Mutating a nanobody against a winged helix-turn helix protein

The surface this nanobody covers is a loop near the target's N-terminus, rich in proline and charged residues, together with the helical surface beside it. The target is a winged helix-turn helix protein from Alphaproteobacteria.

Target sequence: MAVPVPLRPDYDSASLRFLARRSKDADQTRRLLALAVIYDGSSRSEAAKLGGVGLQVVRDWVLAFNTLGPDGLIGKHAA

Starting nanobody: QVQLVESGGGLVQAGGSLRLSCVVSGSISSSDAMGWYRQAPGKQRELVAAISSDGRTLYVDSVKGRFTISKDNAKKTVYLQMNSLKPEDTADYFCNLRNLRNSYYDVWGQGTQVTVSS

A model of the two together, with the target as the first chain:
Amino acid sequence: MAVPVPLRPDYDSASLRFLARRSKDADQTRRLLALAVIYDGSSRSEAAKLGGVGLQVVRDWVLAFNTLGPDGLIGKHAA
Amino acid sequence: QVQLVESGGGLVQAGGSLRLSCVVSGSISSSDAMGWYRQAPGKQRELVAAISSDGRTLYVDSVKGRFTISKDNAKKTVYLQMNSLKPEDTADYFCNLRNLRNSYYDVWGQGTQVTVSS
Repeated sequence: MAVPVPLRPDYDSASLRFLARRSKDADQTRRLLALAVIYDGSSRSEAAKLGGVGLQVVRDWVLAFNTLGPDGLIGKHAA
Repeated sequence: QVQLVESGGGLVQAGGSLRLSCVVSGSISSSDAMGWYRQAPGKQRELVAAISSDGRTLYVDSVKGRFTISKDNAKKTVYLQMNSLKPEDTADYFCNLRNLRNSYYDVWGQGTQVTVSS
């Protein structure tokens, strides 16, 4: 049975939106905003649409965020 | 002026138990969340368990079923009960308080070392 992985309770939608506004990494911004809507009560499908990705990728973002916090959502970029 | 002081770490054999305490001095906001993190040498500090102001919890998979986070609001203390300890649980354990308001911030304790021998 596939149960969605819950987001950590020591952040909330407002804090993720705050962090997204301050991020200098476009991937991190997009991913933070996608997870923020999950904290607001939106479906994982809605978050996937916002992030422009599939459900598996949203799940990967949740796991990385739960482990590393905002730093786990930084994208890889060529300098 | 919030300060966090951890205690309860030490040396324990595999399979044993420890209870960590984190005492908060200063004011706690009703929106503050708390958690326990750990950092082994050469690794990033990682979440172990988090607890929201209203008592919701999350545990990382590696500690589920073995560790329990709890709080006592009257004592302004957060606990981590660690059972069935394994050598891979060896790390510095840090308490965290996160303010979730518009100007949110983190407060960290000094850490308490847990060493689990085989």

All structures, and all verdicts on whether binding rises, falls or holds, are computed rather than measured. Numbering runs sequentially along each chain, without an antibody scheme, and residues belong to the binder unless marked as the target's.

1. What happens with A50->G in CDR2 and Y104->H in CDR3? Result: The mutant comes out far behind in the prediction. A50 had rested against target P9 and D10, and Y104 against target F18. Glycine removes a methyl group and histidine offers a smaller, more polar ring, so packing may suffer, but the mutant cannot be placed reliably enough to tell.

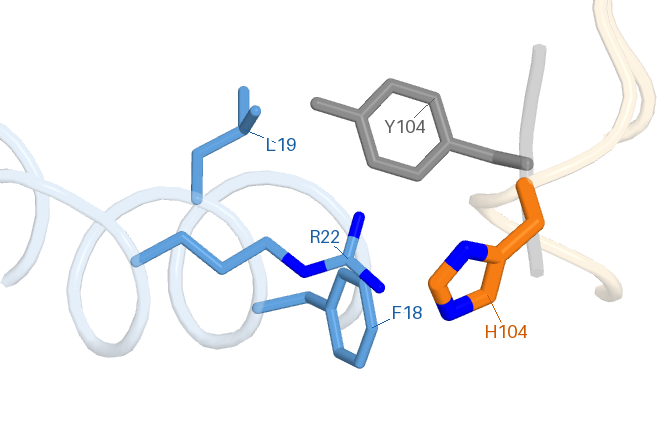
Y104->H beside target F18, L19 and R22, with the old side chain gray, the new one orange and target residues blue. The close-ups each come from a single predicted structure, whose polar contacts are dashed; the text goes by what most predictions agree on, which may be fewer bonds.

2. How does the starting design respond to R56->H and T57->D, both in CDR2? Result: The pair is predicted to be highly damaging. R56 had lain against target P9, which T57 only grazed. Histidine lacks arginine's long, flexible stem, and the pair makes the loop more negative near an acidic stretch of the target. Either could matter, though the new contacts are uncertain.

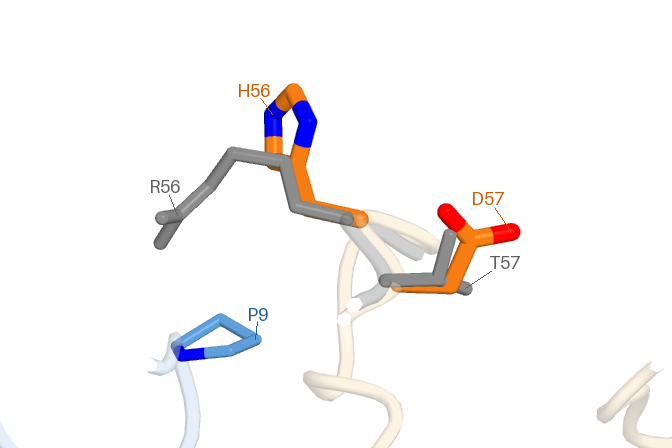
R56->H and T57->D near target P9, with the mutant laid onto the earlier design's pose.

3. What about A50->G and S52->Y in CDR2, with L100->G in CDR3? Result: This is expected to be a much weaker binder. A50 and S52 had met target P9, while L100 lay along target D10, Y11 and D12. No dependable binding arrangement emerges. The glycines plausibly remove useful surface and loosen the loops, but their effect cannot be separated from the tyrosine's.

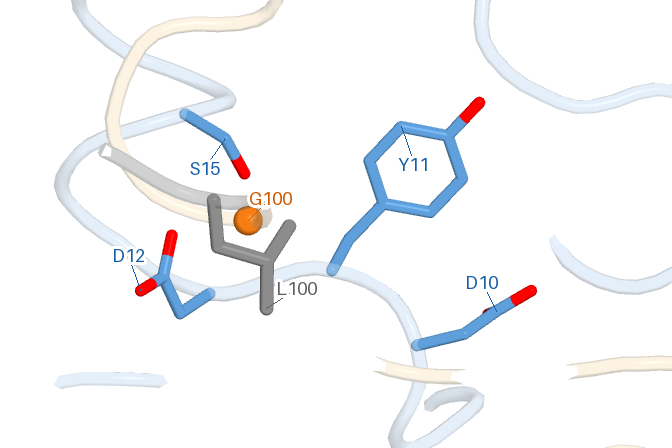
L100->G near target D10, Y11, D12 and S15, superimposed on the earlier pose.

4. Where do A33->S in CDR1 and S52->R in CDR2 lead? Result: They are computed to be strongly unfavorable. A33 had touched target D10, and S52 target P9. A hydroxyl and a positive charge might seem natural partners for an aspartate, yet the mutant finds no convincing position. Complementary chemistry presumably needs suitable geometry too.

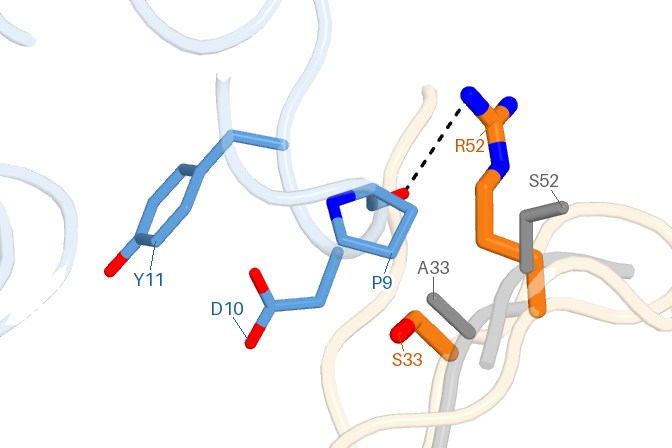
S52->R and A33->S with target P9, D10 and Y11.

5. What follows from R98->H and Y104->F, both in CDR3? Result: The mutant comes out behind in the prediction. R98 had formed a salt bridge with target D10 and hydrogen bonds to that residue's backbone and to target Y11, while sitting near the like charge of target R8. The shorter, mostly neutral histidine probably cannot reproduce those bonds. Phenylalanine keeps the ring that met target F18 but drops the hydroxyl. Neither new residue can be located with confidence.

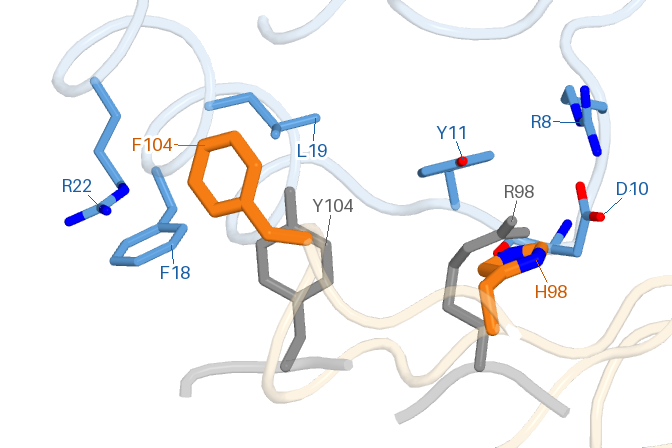
R98->H and Y104->F with target R8, D10, Y11, F18, L19 and R22.

6. Suppose CDR2 takes S52->P and R56->S: what then? Result: The mutations are expected to reduce affinity sharply. Both original residues had leaned on target P9. Proline constrains the backbone and removes an amide hydrogen, while serine has little of arginine's reach. The loop may fit less well, although the modelled complex is too uncertain to confirm this.

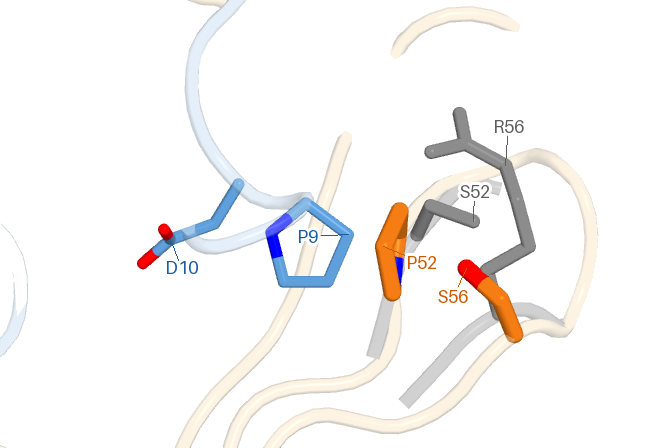
S52->P and R56->S near target P9 and D10, overlaid on the earlier pose.

7. How do A33->L, A50->S and L100->F fare, one in each CDR? Result: Together they are predicted to be very damaging. All the replaced residues had bordered target D10. Leucine and phenylalanine could crowd that aspartate, and serine puts a polar group where a methyl met target P9. Without a trustworthy placement, these remain guesses.

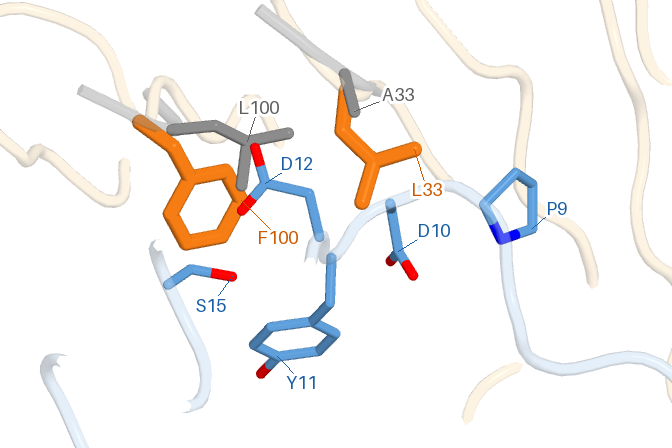
L100->F and A33->L near target P9, D10, Y11, D12 and S15, laid onto the earlier pose.

8. What is the effect of S52->Q in CDR2 with R98->K in CDR3? Result: A much weaker binder is expected. Lysine retains the charge but lacks the flat, branched group that lets arginine donate several hydrogen bonds, so the links to target D10 and Y11 may be lost. Glutamine also brings a longer polar side chain to the position beside target P9. The binding geometry is unresolved, and neither mutation can be singled out.

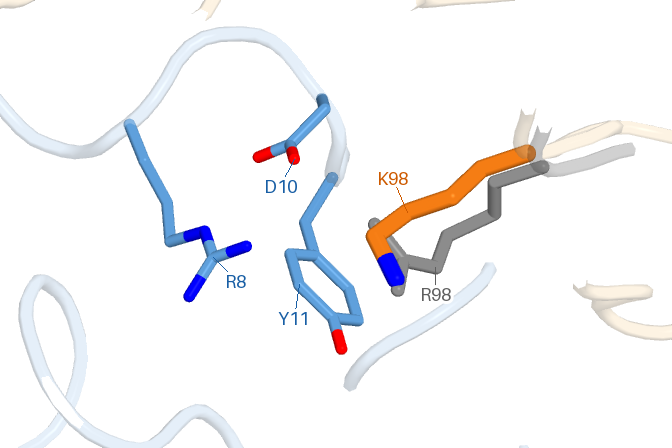
R98->K with target R8, D10 and Y11.

9. What comes of R56->W and L58->I in CDR2, plus L100->Y in CDR3? Result: The mutant falls far behind in the prediction, leaving the starting sequence as the best design so far. L58 had spanned target P6, R8 and P9, and isoleucine branches differently. The other mutations put large rings at positions facing target P9 and the target D10 to D12 stretch. A shape mismatch is plausible, but no reliable contacts are available.

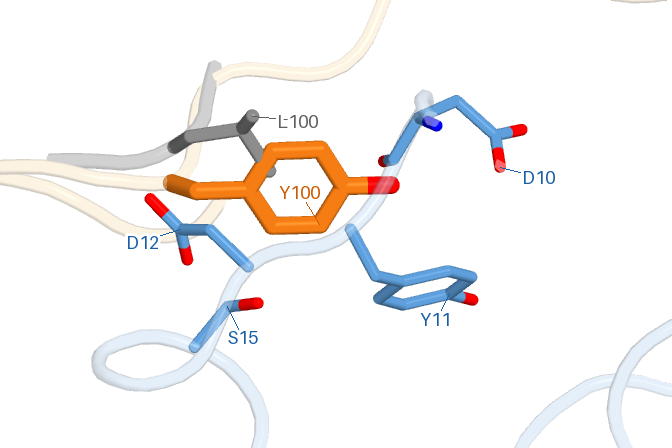
L100->Y near target D10, Y11, D12 and S15, superimposed on the earlier pose.

10. And if CDR3 receives L100->V and S103->V? Result: The pair is expected to enhance affinity greatly, and both mutations enter the best design so far. V100 still lies along target D10, Y11 and D12. Whereas S103 had no lasting contact, V103 settles against target S15, F18 and L19, a largely hydrophobic helix face suited to its methyl groups. Covering that patch is a likely source of the gain, though neither valine is tested alone.

Elsewhere, Y104 gains a hydrogen bond to target R22, framework L47 reaches target T67, and R98 no longer sits close to target R8. Framework Y37 loses its hydrogen bond to target D10, and A50 its contact with that same residue.

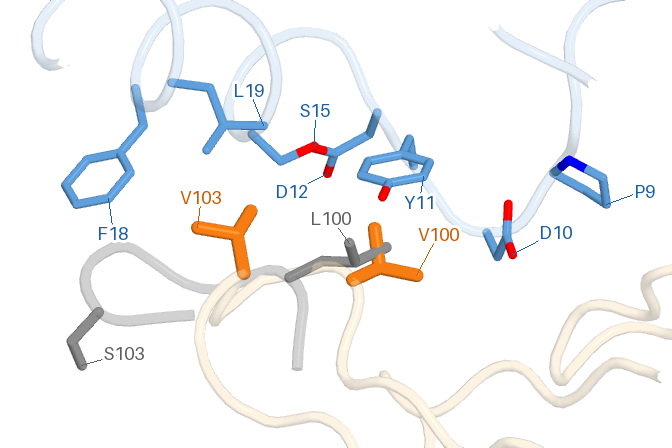
L100->V and S103->V with target P9, D10, Y11, D12, S15, F18 and L19.

11. How does this design take L58->T in CDR2, with V103->I and Y104->R in CDR3? Result: The combination is computed to be strongly unfavorable. L58 had covered target P6, R8, P9 and N66, and threonine offers less nonpolar surface. Arginine replaces a hydrogen-bond partner of target R22 with a charge that could repel it, while isoleucine adds bulk at the helix face. These are inferences, since the mutant has no well-defined bound position.

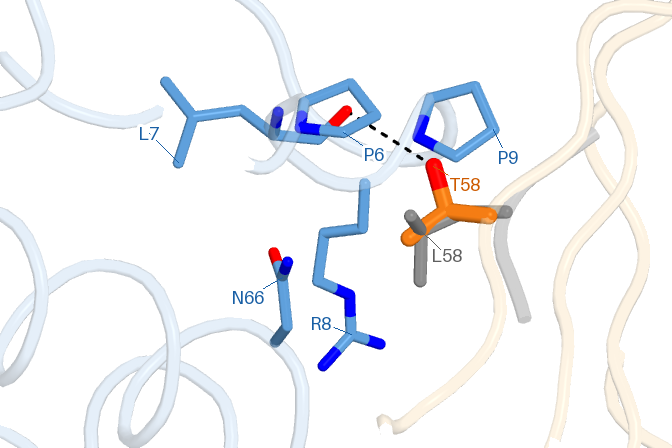
L58->T with target P6, L7, R8, P9 and N66.

12. What do V103->W and Y104->L do in CDR3? Result: They are expected to reduce affinity substantially. W103 keeps contact with target S15, F18 and L19 and extends to target R22, but L104 makes no consistent contact, giving up tyrosine's hold on target F18 and R22. Y37 and R98 gain polar bonds to target D10, yet R98 again nears target R8, and L58 leaves target P9. The losses apparently outweigh tryptophan's wider reach.

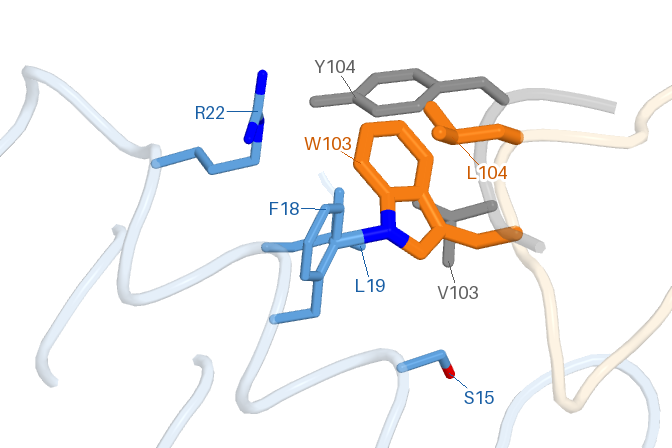
V103->W and Y104->L with target S15, F18, L19 and R22.

13. What about T57->L in CDR2 and Y104->D in CDR3? Result: The mutant comes out ahead in the prediction, and both mutations are carried forward. D104 trades tyrosine's contact with target F18 and hydrogen bond to target R22 for a salt bridge with that arginine. L57, like threonine before it, only brushes target P9. The charge pairing is therefore the more evident explanation, although a contribution from leucine cannot be excluded.

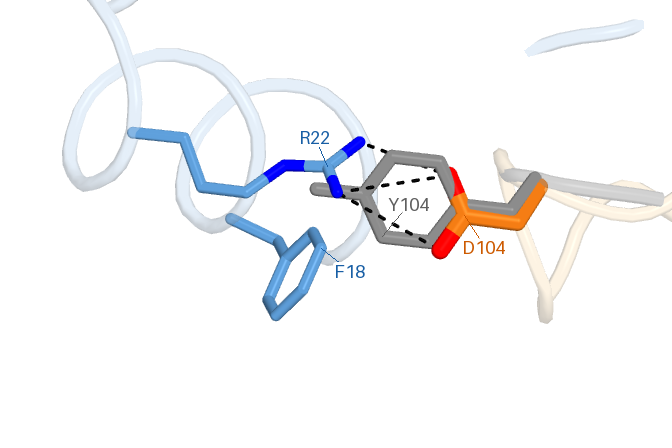
Y104->D with target F18 and R22.

14. Where do A50->I, S52->L and L58->F, all in CDR2, take the design? Result: They are predicted to be advantageous, and all join the best design so far. A50 had by now touched only target P9, whereas I50 reaches target R8, P9 and D10. L52 adds target D10 to serine's contact with target P9, and F58 presents a broader surface to the same target P6, R8, P9 and N66. Larger hydrophobic side chains probably fit more snugly around the proline. R98 makes a salt bridge with target D10 while losing its packing there, and R56 leaves target P9.

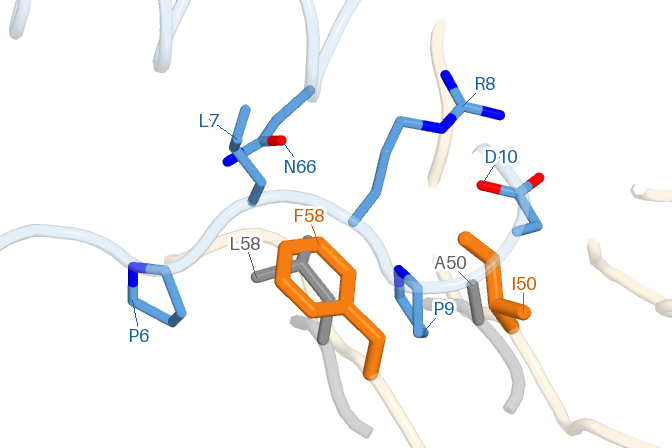
L58->F and A50->I with target P6, L7, R8, P9, D10 and N66.

15. What happens with L52->H in CDR2 and D104->E in CDR3? Result: The mutant is expected to be a weaker binder and is not kept. H52 scarcely reaches target P9, where leucine had pressed against target P9 and D10. E104 preserves the salt bridge to target R22 and touches target F18, but V103 loses that ring. R56 regains target P9, and R98 nestles against target D10 but loses the hydrogen bond to its backbone and approaches target R8. Poorer packing at 52, a shifted CDR3 or both could be responsible.

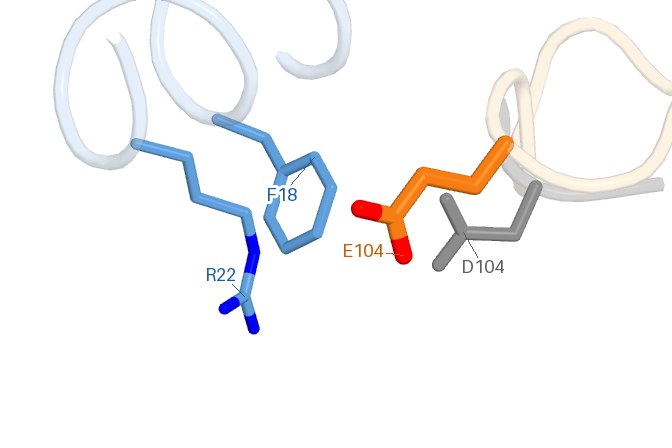
D104->E with target F18 and R22.

16. How do F58->L in CDR2 and V103->A in CDR3 fare? Result: They are computed to be highly unfavorable and are not kept. L58 retains target R8 and P9 but misses target P6 and N66, while A103 retains target F18 and L19 but misses target S15. L47 picks up target N66, but framework E46 leaves target T67, and R98 swaps its salt bridge with target D10 for simple contact. Both new side chains are smaller, which suggests an underfilled interface.

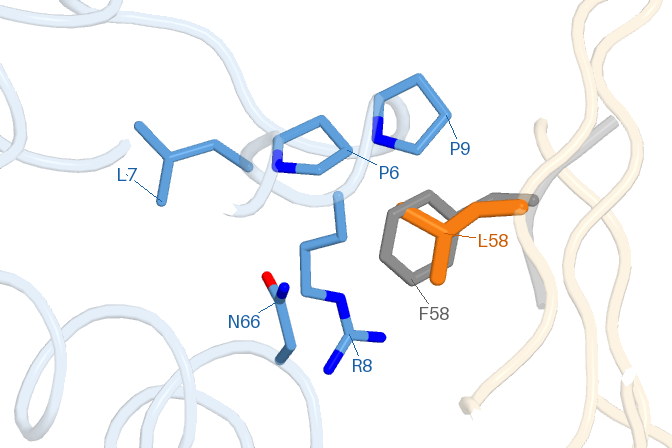
F58->L with target P6, L7, R8, P9 and N66.

The best design overall is mutant 14, carrying A50->I, S52->L, T57->L, L58->F, L100->V, S103->V and Y104->D. It comes out far ahead of the start in the prediction, with a confidently modelled interface.

Final sequence: QVQLVESGGGLVQAGGSLRLSCVVSGSISSSDAMGWYRQAPGKQRELVAIILSDGRLFYVDSVKGRFTISKDNAKKTVYLQMNSLKPEDTADYFCNLRNVRNVDYDVWGQGTQVTVSS

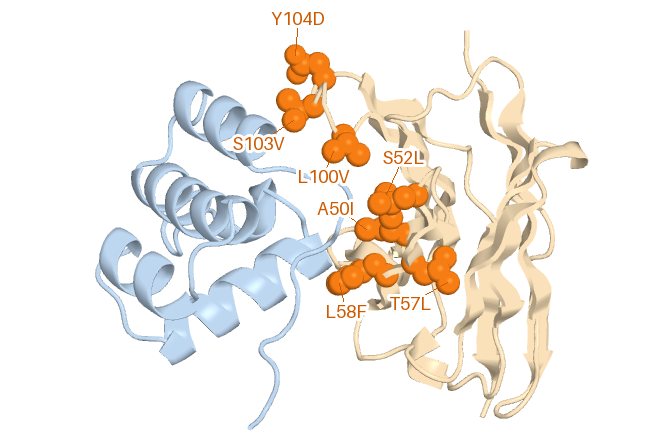
The whole final complex, with the target pale blue, the binder pale orange and side chains that differ from the start as orange spheres.

What, then, does this target want from a binder? The predictions favor substantial hydrophobic side chains around target P9, supplied by I50, L52 and F58. They favor arginine at 98, bonding to both the side chain and backbone of target D10, with compact V100 against target D10 and Y11. On the helix, they favor valine at 103 against target S15, F18 and L19, and aspartate at 104 opposite target R22. The framework completes the interface: Y37 hydrogen-bonds to target R8, Q44 meets target L68, and E46 and L47 meet target T67, with L47 adding a backbone hydrogen bond.

The predictions argue against replacing R98, putting glycine or serine at 50, shrinking 58, using polar residues or proline at 52, or placing glycine or an aromatic ring at 100. Mutants with a larger or smaller residue than valine at 103, or a positive charge facing target R22, also fall behind. Because every mutant combines mutations, these preferences are inferred from combinations and remain provisional for any single position.